The starting design is an 88-residue minibinder that rests a strand and a helix against its target, a glutaredoxin domain-containing protein from Opitutaceae. It covers part of a target helix and the acidic loop leading into it. All structures and binding effects described here come from computer modelling rather than measurement.

The target sequence is: MPRVLRPVLYVAPGSSSCLESIRMLTEAQVDYVQHDVSREPAARSALLHEIGRLTVPTLVWGRHTLVDYCDWELVQFVRQHRPRG

The starting binder sequence is: SKEERIANAARRMGFTVIRIEKVTRGEVEKIYNGPLPESIKGHEKAYRVTMRDKKGRKKIIYVPADAKDIEEKVEELVRKNEEMMKKA

The two are predicted to dock like this:
């Protein structure tokens, strides 16, 4: 049973897609954890375990993972995982 | 080919096509491990289209491999996503 309720965003420096993801999650007020795979060996290992490659941005939310995505996919993914108010 | 028709349709809408990959529903479910893109629900195969808009931003659509009117489906998928972003 997964105990992680907060989404995890894997990022790396110099990626405009990562910056866009950070902006969108922040604007949507999603409480998430950010890990930089270029600076954190443990995060790099975790990402490789999750998807088998170092693709960023990667967003893990519960049992679902979004890899190599665009903003269209991110908006839909957030909507699908947000608790109903 | 269906790939060429898809690429041409996307280009007509102002996108630069980066890659088109034929994927199965199982492959998409494995990567996402959850909800499928709406456009491929009920379909076994799709084309995953990676493209860039005029500002160079990455965009992705999934076109069902058995779509009857490929050009119309590409336009529909782009417009639905753009409408979703206006509401967000």
């Amino acid at each position: 049973m997964p105990r992680v309720l907060r989404p995890v965003l894997y990022v790396a420096p110099g990626s405009s897609s990562c910056l866009e993801s950070i902006r969108m999650l922040t604007e949507a007020q999603v409480d998430y954890v950010q890990h930089d795979v270029s600076r954190e060996p443990a995060a790099r290992s975790a990402l490789l375990h999750e998807i088998g490659r170092l693709t960023v941005p990667t967003l893990v939310w519960g049992r679902h993972t979004l890899v190599d995505y665009c903003d269209w996919e991110l908006v839909q993914f957030v909507r699908q995982h947000r608790p109903r108010g | 080919s269906k790939e060429e028709r898809i690429a041409n349709a996307a280009r007509r809408m102002g996108f630069t096509v980066i890659r088109i990959e034929k994927v199965t529903r199982g492959e998409v479910e494995k990567i996402y491990n959850g909800p499928l893109p709406e456009s491929i629900k009920g379909h076994e195969k799709a084309y995953r289209v990676t493209m860039r808009d005029k500002k160079g931003r990455k965009k992705i659509i999934y076109v069902p491999a058995d779509a009857k009117d490929i050009e119309e489906k590409v336009e529909e998928l782009v417009r639905k996503n753009e409408e979703m972003m206006k509401k967000a």

The interface centres on target W72, which is surrounded by binder F15, M51, K59, I61, V78, N81, M84 and M85. Beside this cluster, binder R19, R48 and K58 form salt bridges with target D68, and binder K59 pairs with target D71. Each step makes one or more replacements in the baseline, meaning the best design so far.

The first step, I31Y + K59E + N81M, is predicted to be severely damaging. In the baseline, binder I31 only grazes target V67, while K59 and N81 lie against target W72. The variant cannot be placed reliably, so its contacts are unknown. Glutamate at position 59 could turn the attraction to target D71 into repulsion, although the other replacements may share the blame.

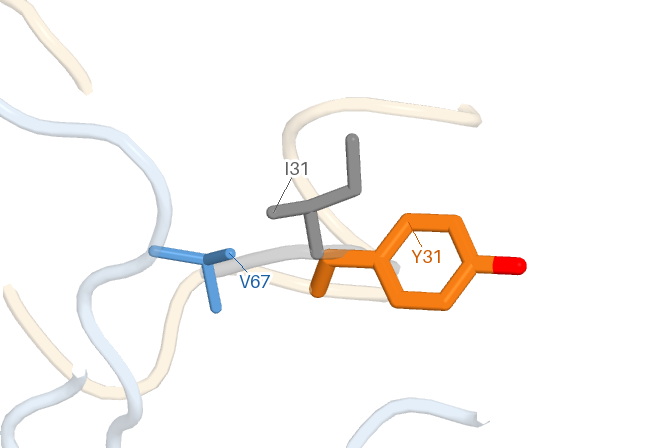
I31Y near target V67, overlaid on the baseline pose, with the old side chain gray, the new one orange and the target blue. Only one of the repeated predictions is pictured each time, with dashes for its possible hydrogen bonds; the text goes by what most predictions agree on, which may be fewer bonds.

With N81I + M84I, the design is predicted to bind more weakly. Both isoleucines, in the binder's third helix, keep their predecessors' partners: target W72 for position 81, and W72, V75 and Q76 for position 84. However, binder F15, M51 and K59 lose their packing on W72, even as the I60 backbone gains a hydrogen bond to it. The branched side chains may disturb the fit around the tryptophan.

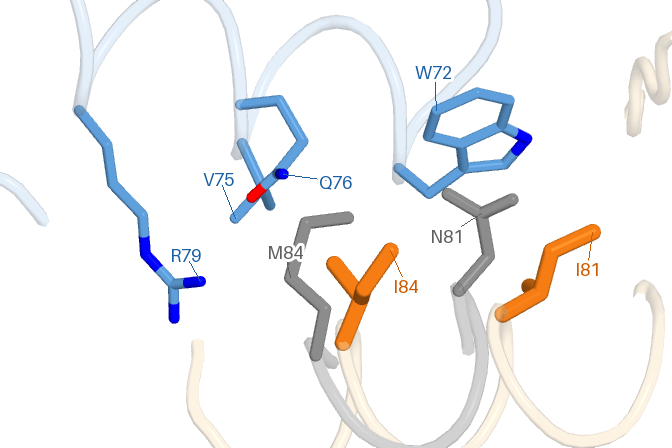
N81I + M84I with target W72, V75, Q76 and R79.

The pair K58W + A88L is predicted to be highly damaging, and yields no dependable bound model. Binder K58, in the third strand, had paired with target D68 and hydrogen-bonded to the backbone of Y69, whereas binder A88 hardly reached the target. Tryptophan cannot supply the lysine's charge, which is a plausible cause, though its effect is not isolated.

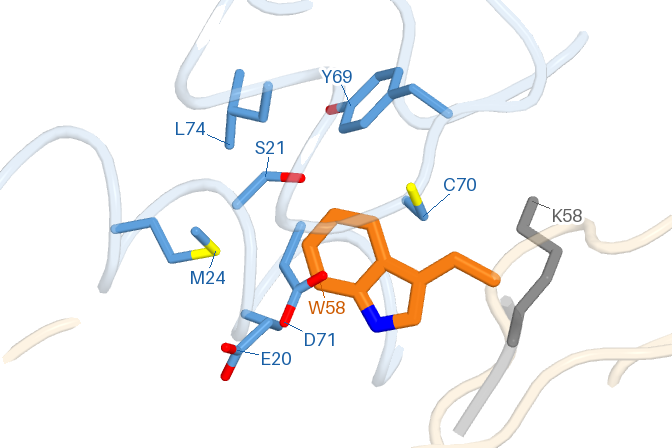
K58W with target residues including M24, Y69, C70 and D71.

A88W on its own is predicted to be advantageous. The alanine at the binder's C-terminus merely brushes target V75 and R79, but tryptophan packs against M24, A28, V75 and V78. These helical target residues form a nonpolar patch, which the broad indole ring probably shields from water as a methyl group cannot. A88W is carried into the new baseline.

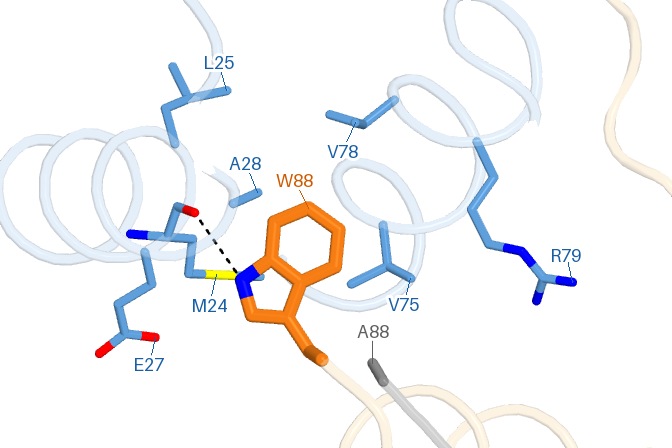
A88W among target residues including M24, A28, V75 and V78.

After K59E + I61M + N81F, the design is predicted to bind far more weakly. All three original binder residues touch target W72, and in this baseline N81 also hydrogen-bonds to target Q76. No trustworthy placement emerges for the variant. Reversing the charge beside target D71 and crowding W72 with different side chains could each contribute.

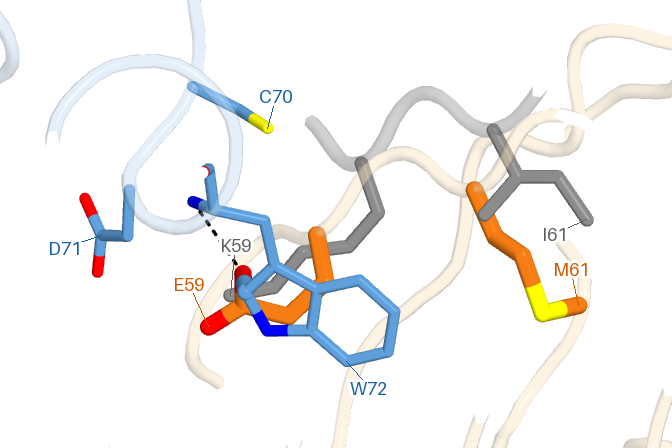
K59E + I61M beside target C70, D71 and W72.

The combination P35F + K59I + M85L is predicted to be strongly damaging. In the baseline, binder loop residue P35 rests on target H64, Q80 and H81, and binder M85 on target D71, W72 and V75. Isoleucine at position 59 could preserve nonpolar contact but not the salt bridge to D71. With the variant's position uncertain, that loss cannot be separated from the effects of removing a rigid proline or a flexible methionine.

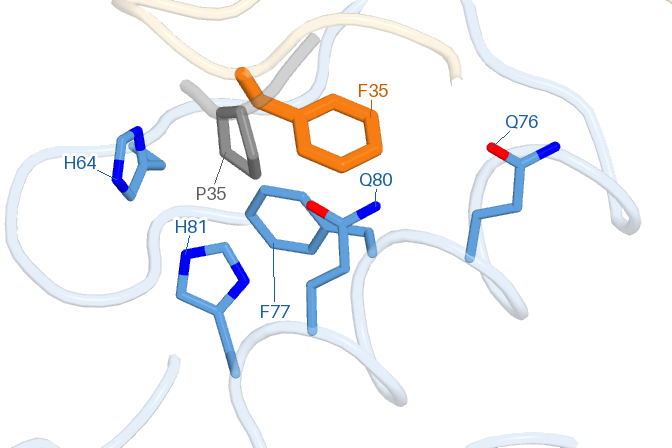
P35F with target H64, Q76, F77, Q80 and H81.

Introducing K59R + W88I gives a design predicted to bind much more weakly, with no reliable arrangement on the target. Isoleucine is probably too small to span the patch from target M24 to V78 that binder W88 covers. Arginine retains the positive charge facing target D71, but its broader tip may fit less well beside W72.

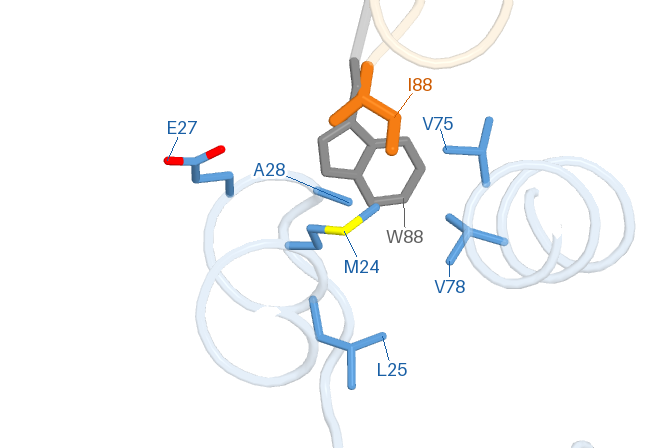
W88I with target residues including M24, A28, V75 and V78.

The step Y32A + M85R is predicted to be advantageous. Binder R85 forms salt bridges with target E20 and D71 and lies against M24, where methionine offered only packing on D71, W72 and V75. A long chain ending in a positive charge seems well suited to this border between nonpolar and acidic surface. Meanwhile, alanine at binder position 32 gives up the tyrosine's contact with target L66 and hydrogen bond to E73. Binder R48 also loses its salt bridge to target D68, and binder E82 comes to rest on W72. The arginine is the likelier source of the gain, but neither replacement is tested alone, and both enter the baseline.

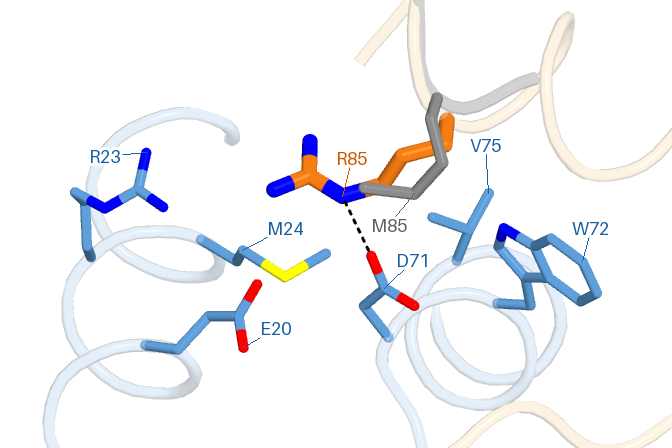
M85R with target residues including E20, M24, D71 and W72.

With N81V alone, the binder is predicted to bind more weakly. Valine lies against target W72 just as asparagine does, so the contacts do not explain the decline. A polar side chain may be preferable here, or valine's branching close to the backbone may suit the helix poorly. Either reading also fits the earlier variant containing N81I.

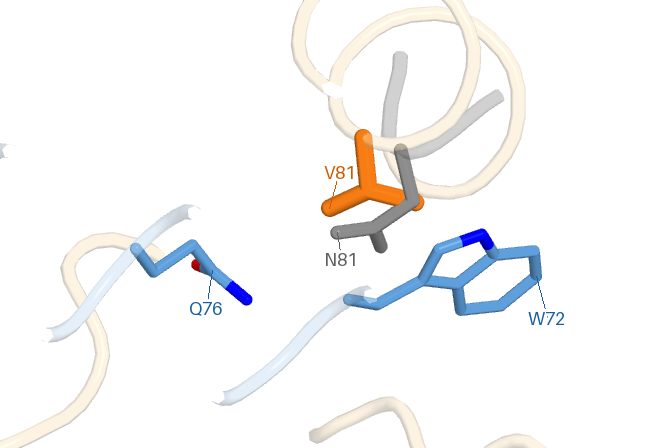
N81V beside target W72 and Q76.

Together, K59W + I60T + K87Q are predicted to be severely damaging, leaving the bound geometry unresolved. In the baseline, binder I60 leans on target E73, and binder K87 scarcely meets target R79. The strand replacements are the stronger suspects, since they remove the charge paired with target D71, add bulk beside W72 and shrink the neighbouring side chain.

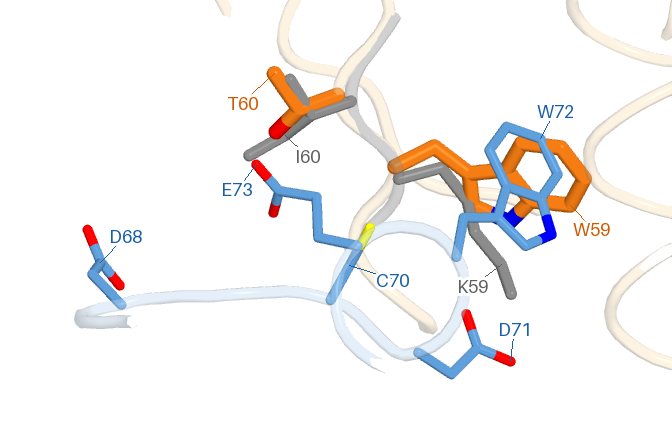
K59W + I60T overlaid on the baseline pose, near target D68 and C70 to E73.

The variant A32Y + G34N + I61V is predicted to bind more tightly. Binder G34, in a loop, had only skimmed target H64 and T65, whereas asparagine packs against L66 and hydrogen-bonds to the backbone of V67. The restored binder Y32 sits lightly by target R53 and V67 without recovering its original contacts, and binder V61 stays on W72. Binder R48 regains its salt bridge to target D68, while P35 loses contact with target Q80 and H81. The new amide may anchor the loop, though the credit belongs to the set, and all three replacements are carried forward.

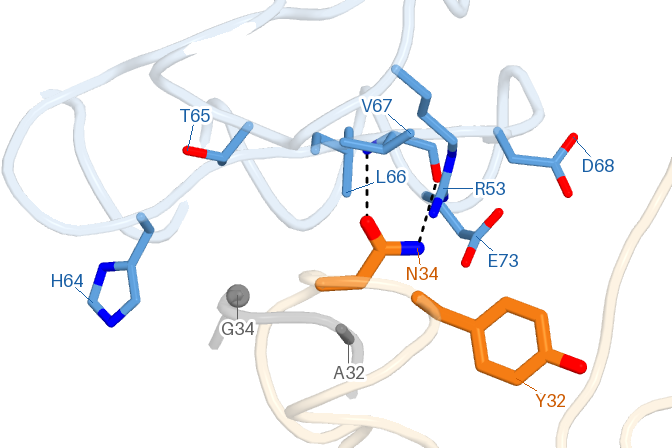
A32Y + G34N with target residues including R53, T65, L66 and V67.

F15M + R85I is predicted to be damaging. Methionine at binder position 15 still touches target W72, although it lacks an aromatic ring. Binder I85 lies against target D71, W72 and V75, but loses the arginine's salt bridge to D71 and its contact with M24. This supports a role for positive charge at position 85 without isolating it.

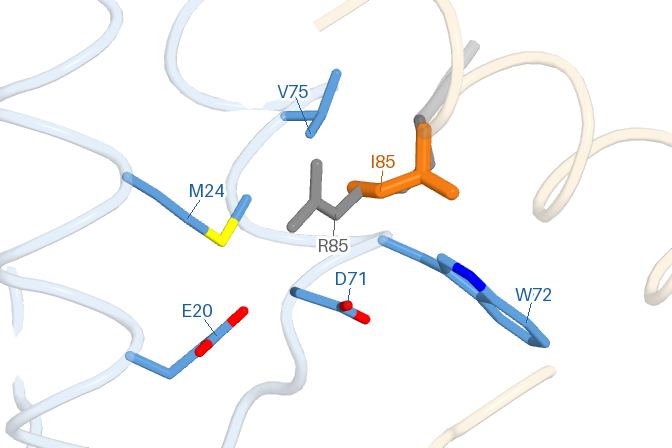
R85I with target E20, M24, D71, W72 and V75.

A design carrying P35S + K58H + Y62Q is predicted to bind far more weakly. Beforehand, binder P35 rests on target H64 and F77, K58 pairs with target D68, and Y62 makes only glancing contact with target E73. The new contacts cannot be assigned with confidence. Histidine, shorter than lysine and mostly neutral, is probably a poor partner for D68, and serine may loosen the loop.

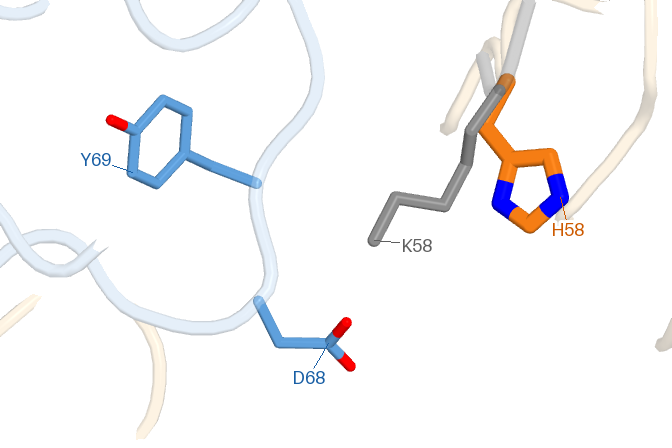
K58H overlaid on the baseline pose, beside target D68 and Y69.

The replacements F15W + K59E + N81L are predicted to be highly damaging. Each alters a binder residue bordering target W72, and the modelling settles on no credible complex. As in the other K59E variants, a negative charge replaces the partner of target D71, but the larger ring at position 15 and the loss of the amide at 81 may also matter.

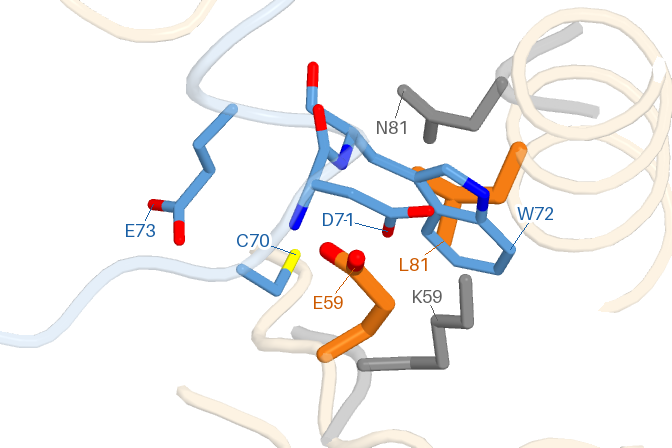
K59E + N81L overlaid on the baseline pose, with target C70 to E73.

With K59H + N81I + R85M, the design is predicted to bind much more weakly and has no well-defined placement. Binder K59 and R85 both form salt bridges with target D71 in the baseline, and both join N81 against W72. The replacements probably leave that aspartate without a charged partner while also reshaping the tryptophan's surroundings.

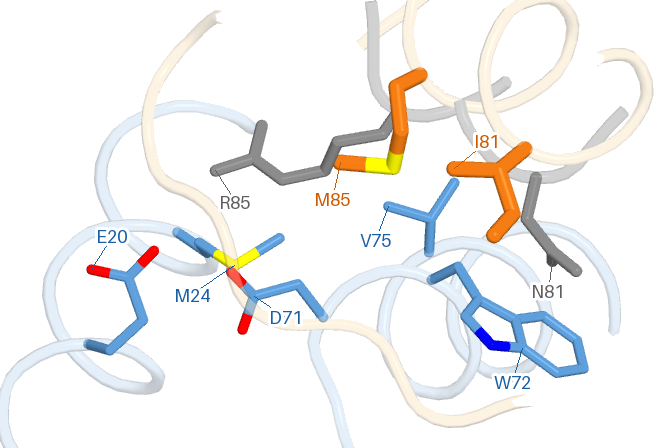
N81I + R85M with target E20, M24, D71, W72 and V75.

N33L is predicted to be tolerated, with essentially no change. Asparagine in this binder loop lies loosely near target E50, I51 and T65 to V67. Leucine packs against I51, and its backbone hydrogen-bonds to T65. These added contacts bring no evident benefit, and the baseline keeps N33.

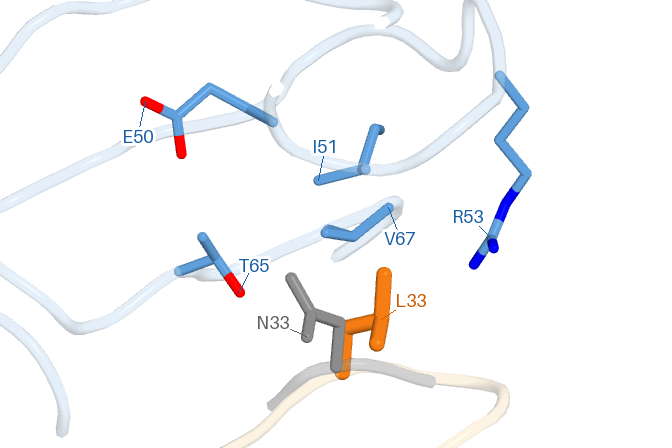
N33L with target E50, I51, R53, T65 and V67.

The pair Y32L + K59R is predicted to be strongly damaging. Binder L32 keeps a faint contact with target R53 but not V67. Binder R59 preserves both the salt bridge to target D71 and the packing on W72, and binder R85 even gains a salt bridge to target E20. The contacts do not account for so large a loss, which cannot be assigned to either replacement.

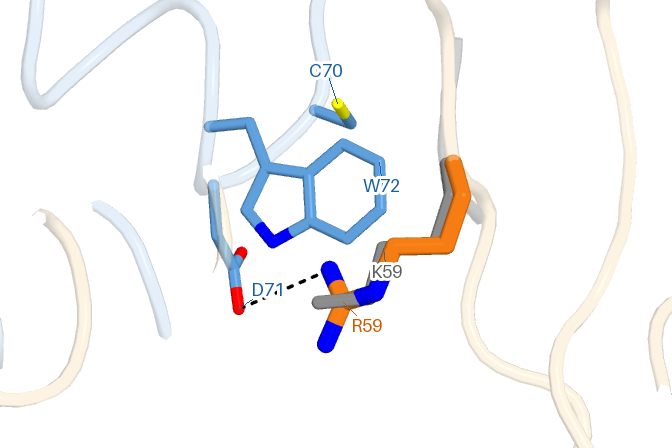
K59R beside target C70, D71 and W72.

The best design overall differs from the start by G34N + I61V + M85R + A88W, position 32 having returned to tyrosine. It is predicted to bind far more tightly than the starting design, and its interface is modelled with confidence.

Its sequence is: SKEERIANAARRMGFTVIRIEKVTRGEVEKIYNNPLPESIKGHEKAYRVTMRDKKGRKKIVYVPADAKDIEEKVEELVRKNEEMRKKW

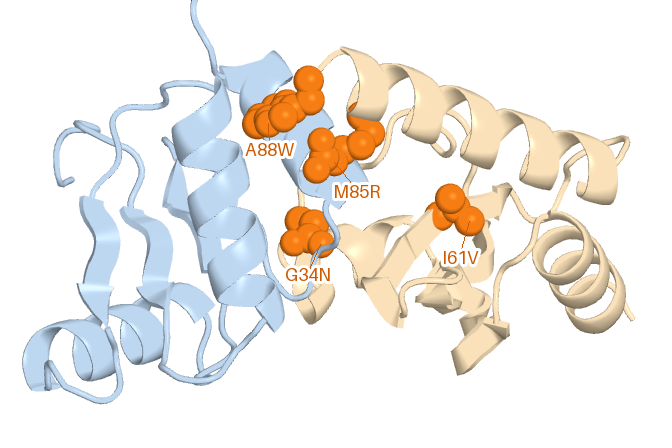
The final complex, with the target pale blue, the binder pale orange and the side chains that differ from the start as orange spheres.

The predictions favour a binder that encloses target W72 in mostly nonpolar side chains, here F15, M51, V61 and V78, and meets the neighbouring aspartates with positive charges: R48 and K58 for target D68, and K59 and R85 for target D71. They also favour a large aromatic residue at binder position 88 to cover target M24, A28, V75 and V78, the only gain traced to a single replacement. An amide at binder position 34 that reaches the backbone of target V67 appears useful, although it is tested only in combination.

The predictions argue against making binder position 81 hydrophobic merely because it touches a tryptophan, since asparagine fares better than valine in a direct comparison. They also discourage removing the positive charge at 58 or 85, or replacing lysine at 59. Every variant altered at 59, even to arginine, is predicted to bind far more weakly, though each carries other replacements too. The safest reading is to preserve the fit around target W72 and its flanking salt bridges, and to add nonpolar bulk where the target offers uncovered nonpolar surface.